Minibinder mutations against a Streptomycetaceae AfsR/SARP family transcriptional regulator

Target sequence: MRFGVLGPLHAQITGLEVLLEGPRQAKVLAALLVDANKLVTTERLVAVLWDEKAPATAVRQVQDAVSGLRRNLAACGAPSSLISTRRGGYQINLAPDQLDRLEFDRERHLAEGHEAPLEKAAGLRRALACWRGAALADISSQVLELDAARLNEKRAATYKQCGTRSRARIRCRLMRCETAAAFPR

Starting minibinder, 71 residues: NHHNKTLDELRAIRDEMRERGFYSLYFQLDHLIRLAEDNGGHATPATQEAMDRVLDKWDVARDADDYRRNQ

This is the structural model for those sequences.
Amino acid sequence: MRFGVLGPLHAQITGLEVLLEGPRQAKVLAALLVDANKLVTTERLVAVLWDEKAPATAVRQVQDAVSGLRRNLAACGAPSSLISTRRGGYQINLAPDQLDRLEFDRERHLAEGHEAPLEKAAGLRRALACWRGAALADISSQVLELDAARLNEKRAATYKQCGTRSRARIRCRLMRCETAAAFPR
Amino acid sequence: NHHNKTLDELRAIRDEMRERGFYSLYFQLDHLIRLAEDNGGHATPATQEAMDRVLDKWDVARDADDYRRNQ
């Protein structure tokens, strides 16, 4: 299974696209993925979905969105343990090769272990190849916007670290992007 | 303008946001505090601009909440 936050939100299991039933399921999944393998509190999910204007039914609507996500993931063959209920919230449980953000961090770490400049640059290019666009480009949430900005800053920093040795191959993506998240303005 | 607040002052404001039930502002300011902590205790210019926007929203929200509590 493969999930992505380093671009538009992406969820695919065994070649099947996971159905996301409206913006609430998409935002809940995005919130779980940016904090993969960590507890995401119900309070945080409420803030992601409604900012400061949560309805009285917000907690129930979070529970319903998680239940719907679980059904749609299971319909694609996901294990029942993929999203766990924890005290006060939820957690998505993913290996590094199942989420583009975790894979990006892993490839960067491996590349930093190379002494040879060409091997380091090749590793950083593999890390940057995890990206499909601006982080969470199709998700509108003030809370998640800061997580997306941090991810985009990591992309820009990685690009700069690689740029003196591999500039031509990476140029078309970041040189065309002038967002504050991709480059300091 | 919130330029001269210390991290301890920002943490106190963040905690007041949570206490009053402004959870979105709480999570936004908490994230920005963590960025400053990761940068040796100093906000970058971009982080400071984001903090200023969050704190401007907080000032409006807090004043409105104070008014409601006095009704």

The site on this regulator combines helix and loop. Target residues Glu43, Arg44, Val46 and Ala47 form a helical patch with charged and nonpolar groups side by side. A loop follows, made of Trp50, Asp51, Glu52, Lys53, Ala54, Pro55 and Ala56, and another helical stretch supplies Gln142, Val143 and Leu146.

All structures and binding effects here are computed, and none is measured. Each mutant is made from the incumbent, meaning the best design so far, and is compared with it. The first incumbent is the starting design, which has no reliably predicted position on the target.

Mutant 1. If Y23K+F27Y is engineered into this binder, the target is predicted to find it a looser partner. Both positions lie in the binder's second helix, where one aromatic ring gives way to a flexible, positively charged chain and another gains a hydroxyl. Neither design can be placed on the target with confidence, so contacts cannot explain the decline. The starting design stays.

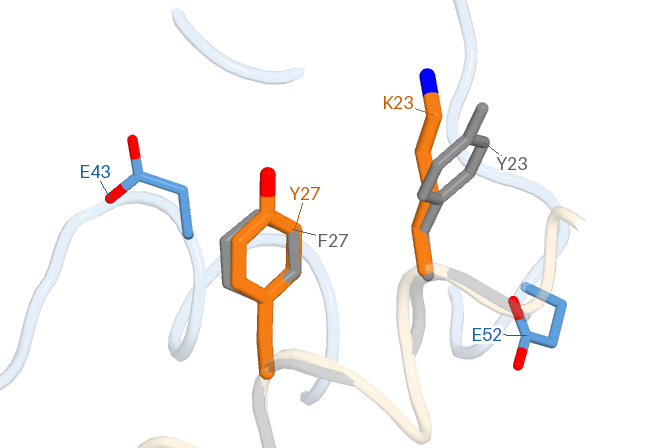
Y23K+F27Y near target Glu43 and Glu52, with the old binder laid onto the new pose, old side chains in gray, new ones in orange and target residues in blue. Dashes in these pictures mark polar contacts in a single prediction; the text follows the consensus of the predictions, so the two can differ.

Mutant 2. F22S+L32M yields a binder that is expected to grip the target less firmly than the incumbent. Binder Phe22, in the loop before the second helix, becomes small and polar, while Leu32 within that helix becomes more flexible but stays nonpolar. The binding geometry remains uncertain, and the two effects cannot be separated. Both mutations are dropped.

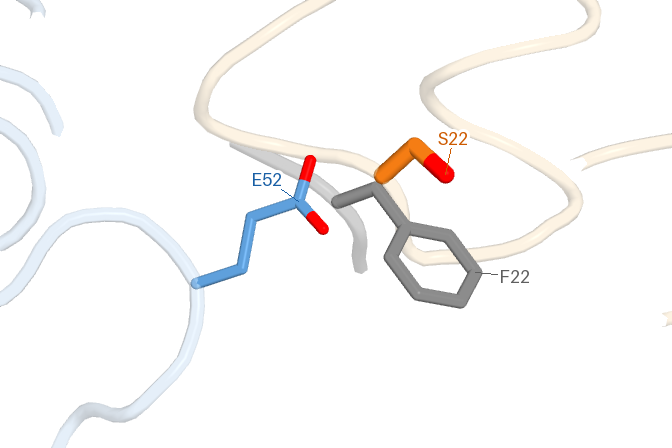
F22S, shown with target Glu52.

Mutant 3. The complex between the target and the K5Y mutant is predicted to be about as tight as the incumbent's. A ring replaces a positive charge in the loop near the binder's N terminus, and there is still no dependable pose to interpret. The binder keeps Lys5.

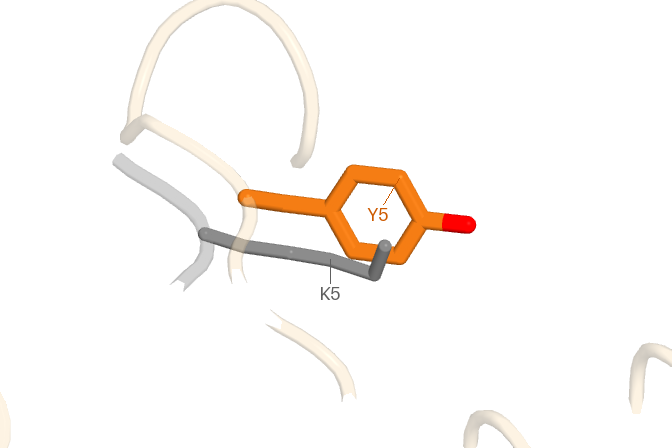
K5Y, with no target residue close enough to be drawn.

Mutant 4. Swapped into the incumbent, F22G+Y23H impairs predicted binding. The binder loses its loop side chain at 22 altogether and takes a smaller, more polar ring at 23. With neither pose trustworthy, no lost contact can be named. Every decline so far involves binder Phe22 or Tyr23, which hints that these rings matter, although neither has been changed alone. The pair is discarded.

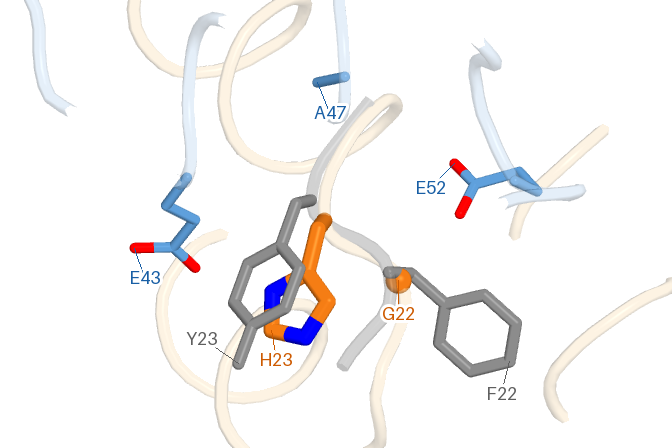
F22G+Y23H, shown with target Glu43, Ala47 and Glu52.

Mutant 5. If F27M is built into the binder, the target is predicted to find it a far tighter partner. A well-defined complex now emerges, in which Met27 of the binder's second helix rests against target Glu43, Arg44 and Ala47. A flexible, nonpolar methionine plausibly settles over the alanine methyl and the carbon stems of the charged residues more easily than a rigid ring does, at least in this sequence background. This mutant becomes the incumbent.

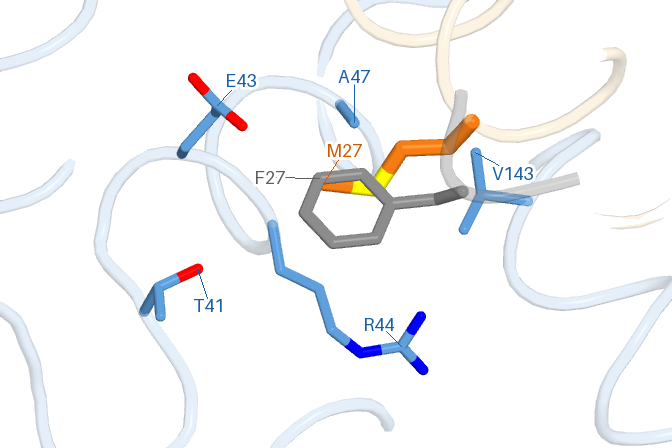
F27M among target Thr41, Glu43, Arg44, Ala47 and Val143.

Mutant 6. R18N yields a binder with a much weaker computed grip than the incumbent's. Arg18, in the binder's first helix, lies against target Glu43 and forms a salt bridge with it. Asparagine is neutral and much shorter, and with it the binder no longer has a reliable pose. Losing that charge pair is the likely cause, and Arg18 stays.

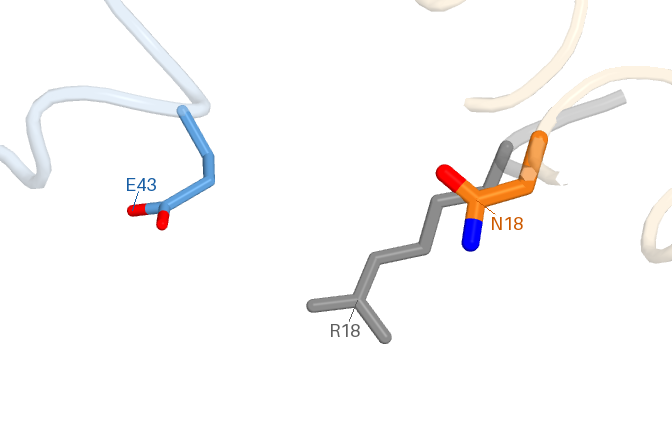
R18N, shown with target Glu43.

Mutant 7. The complex between the target and the G21R+A46S mutant is modelled as tighter than the incumbent's. Gly21 in the binder's loop already makes a backbone-to-backbone hydrogen bond with target Ala54. Arginine keeps it, adds hydrogen bonding to the same residue's backbone, and lies along target Lys53, Pro55 and Ala56, despite the lysine's nearby positive charge. Binder Asp65 also comes into contact with target Lys53. Binder position 46, in the third helix, has no lasting contact as either alanine or serine. The contacts point to G21R, but it is not tested alone, and both mutations are carried forward.

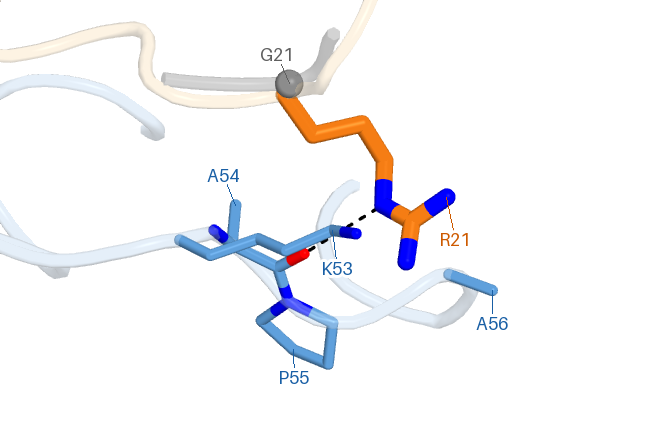
G21R beside target Lys53, Ala54, Pro55 and Ala56.

Mutant 8. Introduced into the incumbent, F22Q severely impairs predicted binding. The ring of binder Phe22 leans on target Lys53, whose long carbon stem is a suitable partner for an aromatic face. Glutamine puts a polar amide in this loop position, and the pose becomes uncertain, suggesting that the ring helps hold the binder's loop against the target's. Phe22 is retained.

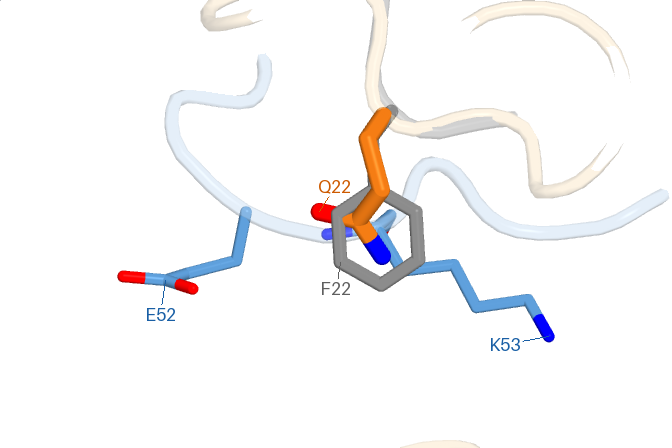
F22Q near target Glu52 and Lys53, with the mutant laid onto the earlier design's pose.

Mutant 9. If N4H is engineered into the binder, the target is expected to find it an essentially unchanged partner. This position in the binder's N-terminal loop makes no persistent contact with the target as asparagine or as histidine, which fits the neutral result. The incumbent stands.

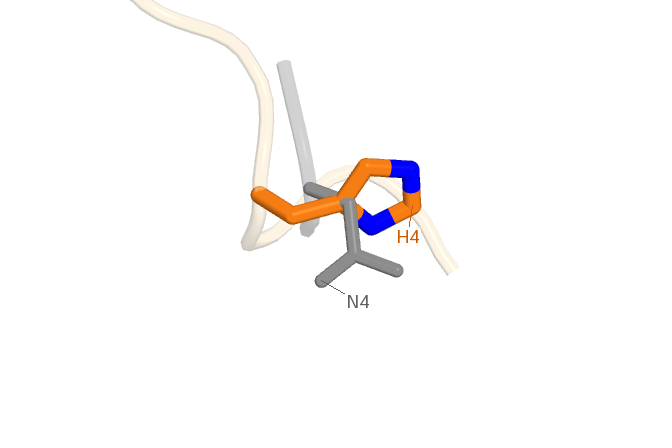
N4H, with no target residue near enough to be shown.

Mutant 10. L32F+V60R yields a binder predicted to grip the target more firmly than the incumbent. Leu32 in the binder's second helix has no stable contact, whereas phenylalanine reaches target Leu146, a natural nonpolar partner for the larger ring. Binder position 60, in the third helix, engages the target neither before nor after. The new hydrophobic contact is the more visible explanation, though an indirect effect of Arg60 cannot be excluded. Both mutations join the incumbent.

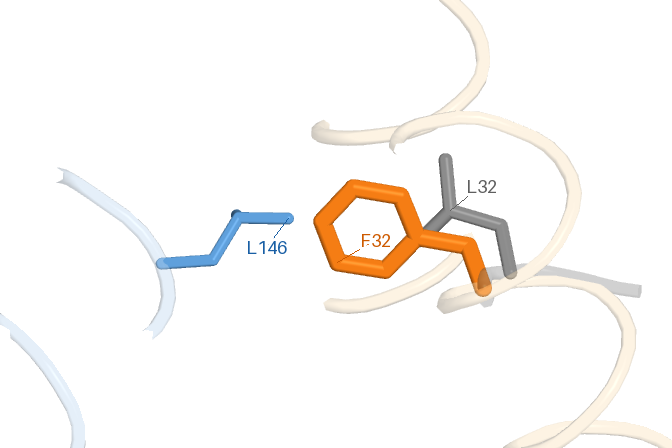
L32F, shown with target Leu146.

Mutant 11. The complex between the target and the R18H+S24N mutant is computed to be far looser than the incumbent's. Binder His18 only grazes target Glu43, and the salt bridge is gone. In the binder's second helix, Ser24 sits against target Asp51, while Asn24 meets target Val143 instead. Binder Arg21 gains contact with target Ala54 and Pro55, but binder Tyr23 leaves target Glu43, binder His31 leaves target Leu146, and binder Gln28 loses its hydrogen bond to target Gln142. The broken salt bridge recalls R18N, although either mutation could drive this wider shift. Neither is kept.

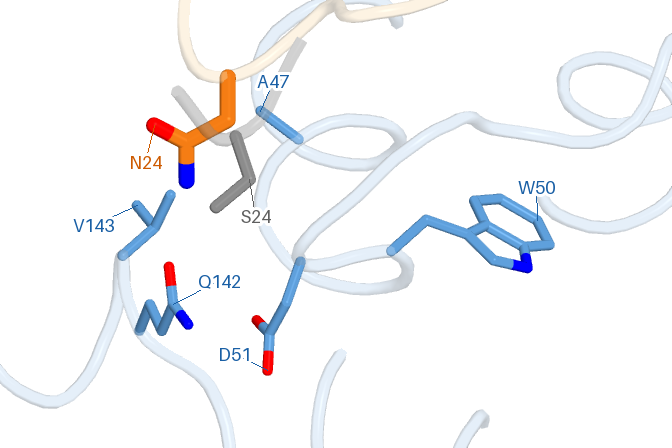
S24N among target Ala47, Trp50, Asp51, Gln142 and Val143.

Mutant 12. Swapped into the incumbent, R18P sharply reduces predicted binding. Proline cannot pair with target Glu43 and, lacking a backbone amide hydrogen, may also distort the binder's first helix. The mutant cannot be placed reliably. The loss of a long, positive side chain is common to the asparagine, histidine and proline mutants, making it the simplest explanation. The binder keeps Arg18.

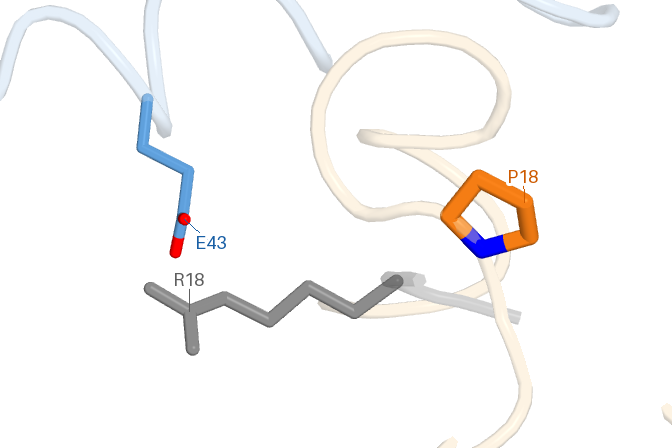
R18P near target Glu43, with the mutant laid onto the earlier design's pose.

Mutant 13. If R21Y+M27F is built into the binder, the target is predicted to find it much the same partner. Binder Tyr21 keeps the contact with target Lys53 and the backbone-to-backbone bond with target Ala54, but gives up arginine's additional hydrogen bonding and its contact with target Ala56. Binder Phe27 covers target Glu43, Arg44 and Ala47 just as methionine does. The ring can therefore fit in this background, and the contacts do not explain why F27M matters so much in the starting one. The two mutations could also offset each other. The incumbent is unchanged.

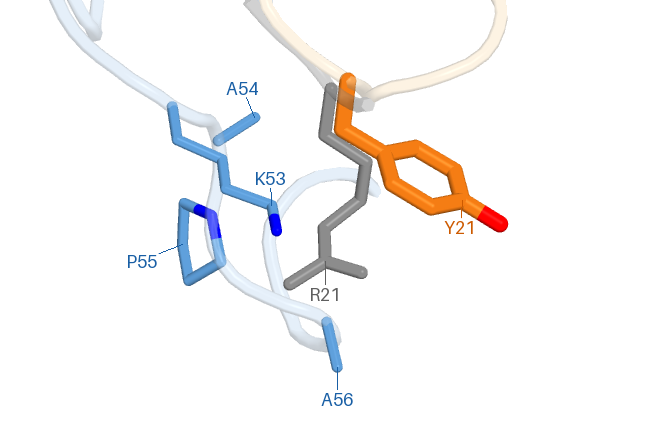
R21Y beside target Lys53, Ala54, Pro55 and Ala56.

Mutant 14. M27F+D65I yields a binder expected to hold the target far less firmly than the incumbent. Binder Phe27 again keeps methionine's partners. Asp65, in the binder's third helix, touches target Lys53 and forms a salt bridge with it, whereas the uncharged isoleucine makes no lasting contact. Since M27F is tolerated alongside R21Y, suspicion falls on the lost salt bridge, though D65I is not tested alone. Both mutations are dropped.

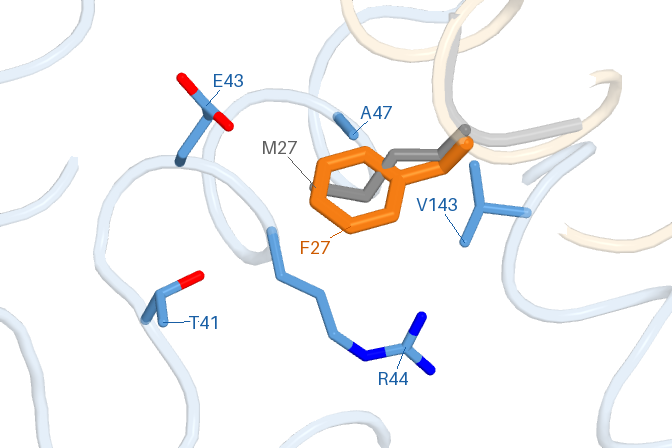
M27F among target Thr41, Glu43, Arg44, Ala47 and Val143.

Mutant 15. The complex between the target and the S24L+Q28L mutant is predicted to be much weaker than the incumbent's. Both mutations make the binder's second helix more hydrophobic. Binder Leu24 still meets target Asp51 and also reaches target Gln142. Binder Leu28 cannot make glutamine's hydrogen bond to that Gln142 and only brushes target Leu146, against which the glutamine rests. Binder His31 and Phe32 lose Leu146 too, and binder Met27 loses target Glu43, while binder Arg21 picks up target Ala54 and Pro55. Added bulk at 24, the missing hydrogen bond, or both may unseat the helix. The pair is rejected.

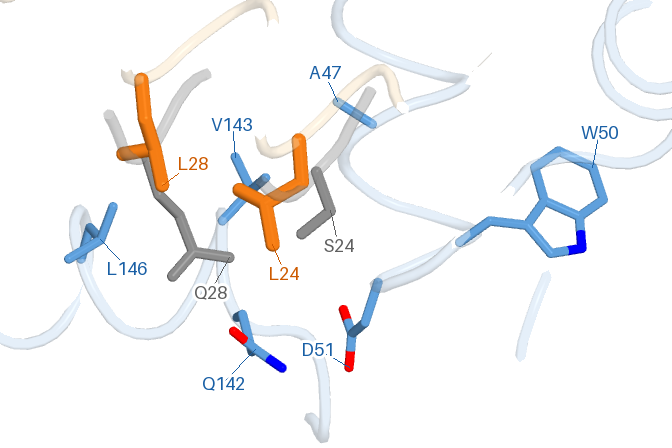
S24L+Q28L among target Ala47, Trp50, Asp51, Gln142, Val143 and Leu146.

Mutant 16. Placed in the incumbent, F22L greatly impairs computed binding. Without the binder's Phe22 ring against target Lys53, the pose again becomes unreliable. Nonpolar leucine fares badly here, as polar glutamine does, so the position probably needs the size or flat shape of the ring as well as its hydrophobicity. Phe22 stays.

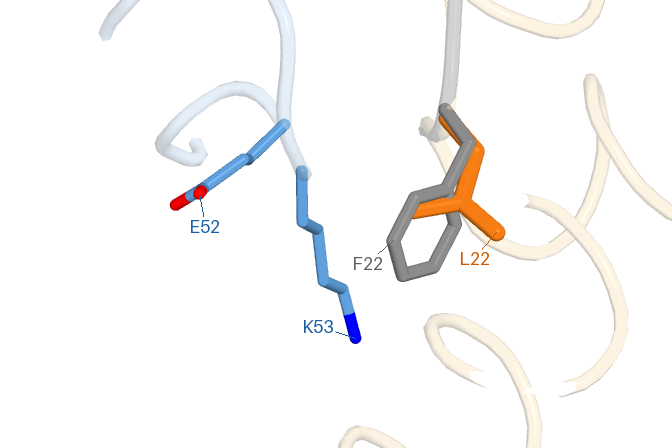
F22L near target Glu52 and Lys53, with the mutant laid onto the earlier design's pose.

Mutant 17. If Y23F is engineered into the binder, the target is expected to find it about as tight a partner as before. At the start of the binder's second helix, either ring lies against target Glu43, Val46, Ala47 and Ala54. The ring appears to do the work on this largely nonpolar patch, with little help from the hydroxyl. The incumbent keeps Tyr23.

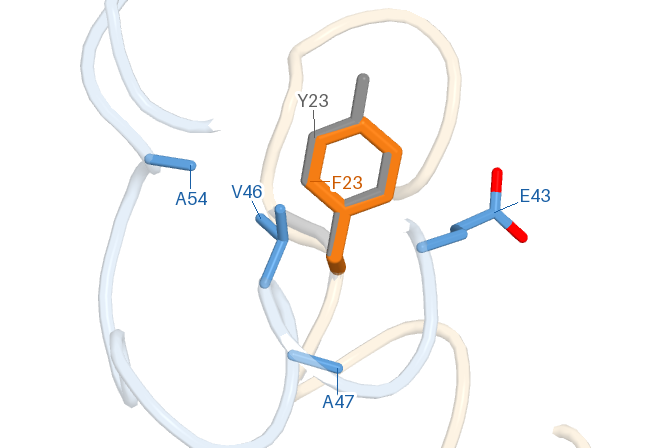
Y23F among target Glu43, Val46, Ala47 and Ala54.

Mutant 18. R21Q yields a binder predicted to grip the target about as firmly as the incumbent. In the binder's loop, Gln21 retains the contact with target Lys53 and the backbone-to-backbone bond with target Ala54. It loses target Ala56 and arginine's additional hydrogen bonding, but also removes a positive charge from beside the lysine, and binder Gln28 now nestles against target Gln142. These changes may roughly cancel. Arg21 stays.

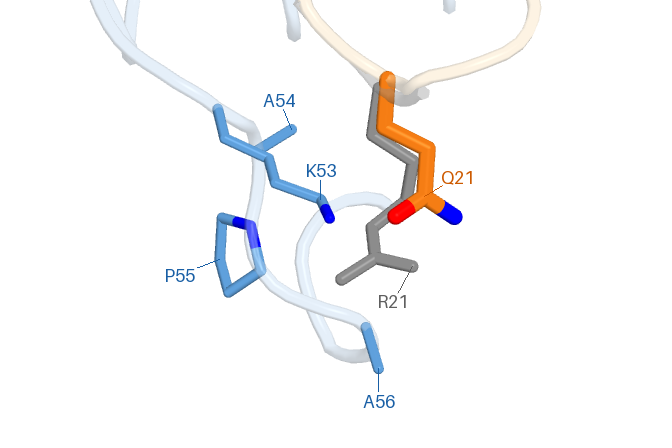
R21Q beside target Lys53, Ala54, Pro55 and Ala56.

The best design overall is mutant 10, which carries G21R+F27M+L32F+A46S+V60R. It is predicted to bind far better than the starting design, and its interface is modelled with confidence.

Final sequence: NHHNKTLDELRAIRDEMRERRFYSLYMQLDHFIRLAEDNGGHATPSTQEAMDRVLDKWDRARDADDYRRNQ

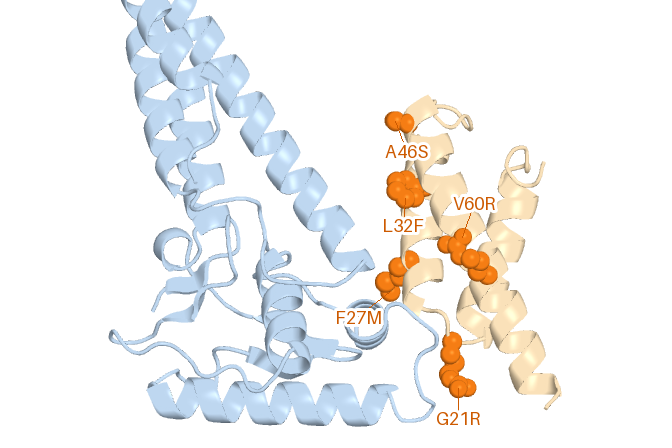
The whole final complex, with the target in pale blue, the binder in pale orange and the side chains that differ from the start as orange spheres.

The predictions favor a binder that pairs with the target's charges and places nonpolar side chains beside them. At the target's Glu43 to Ala47 patch, that means binder Arg18 for the salt bridge, an aromatic ring at 23, either tyrosine or phenylalanine, and a nonpolar side chain at 27. Methionine is the best-supported choice there, although phenylalanine fits in one later combination.

Along the target's loop, they favor binder Phe22 against target Lys53 and, on less direct evidence, binder Asp65 as its charge partner. Binder position 21 bonds through its backbone to target Ala54 and accepts arginine, glutamine or apparently tyrosine, all of which reach the lysine. At target Gln142 and Leu146, the favored surface is mixed: binder Gln28 and Lys57 hydrogen-bond to the glutamine, while binder Gln28, His31 and Phe32 cover the leucine. His31 and Lys57 are supported by modelled contacts only.

The predictions argue most clearly against removing the binder's long positive side chain at 18 or its ring at 22. Paired mutations also caution against enlarging binder Ser24 or making binder Gln28 or Asp65 hydrophobic, while the mutations tried near the N terminus offer no predicted gain.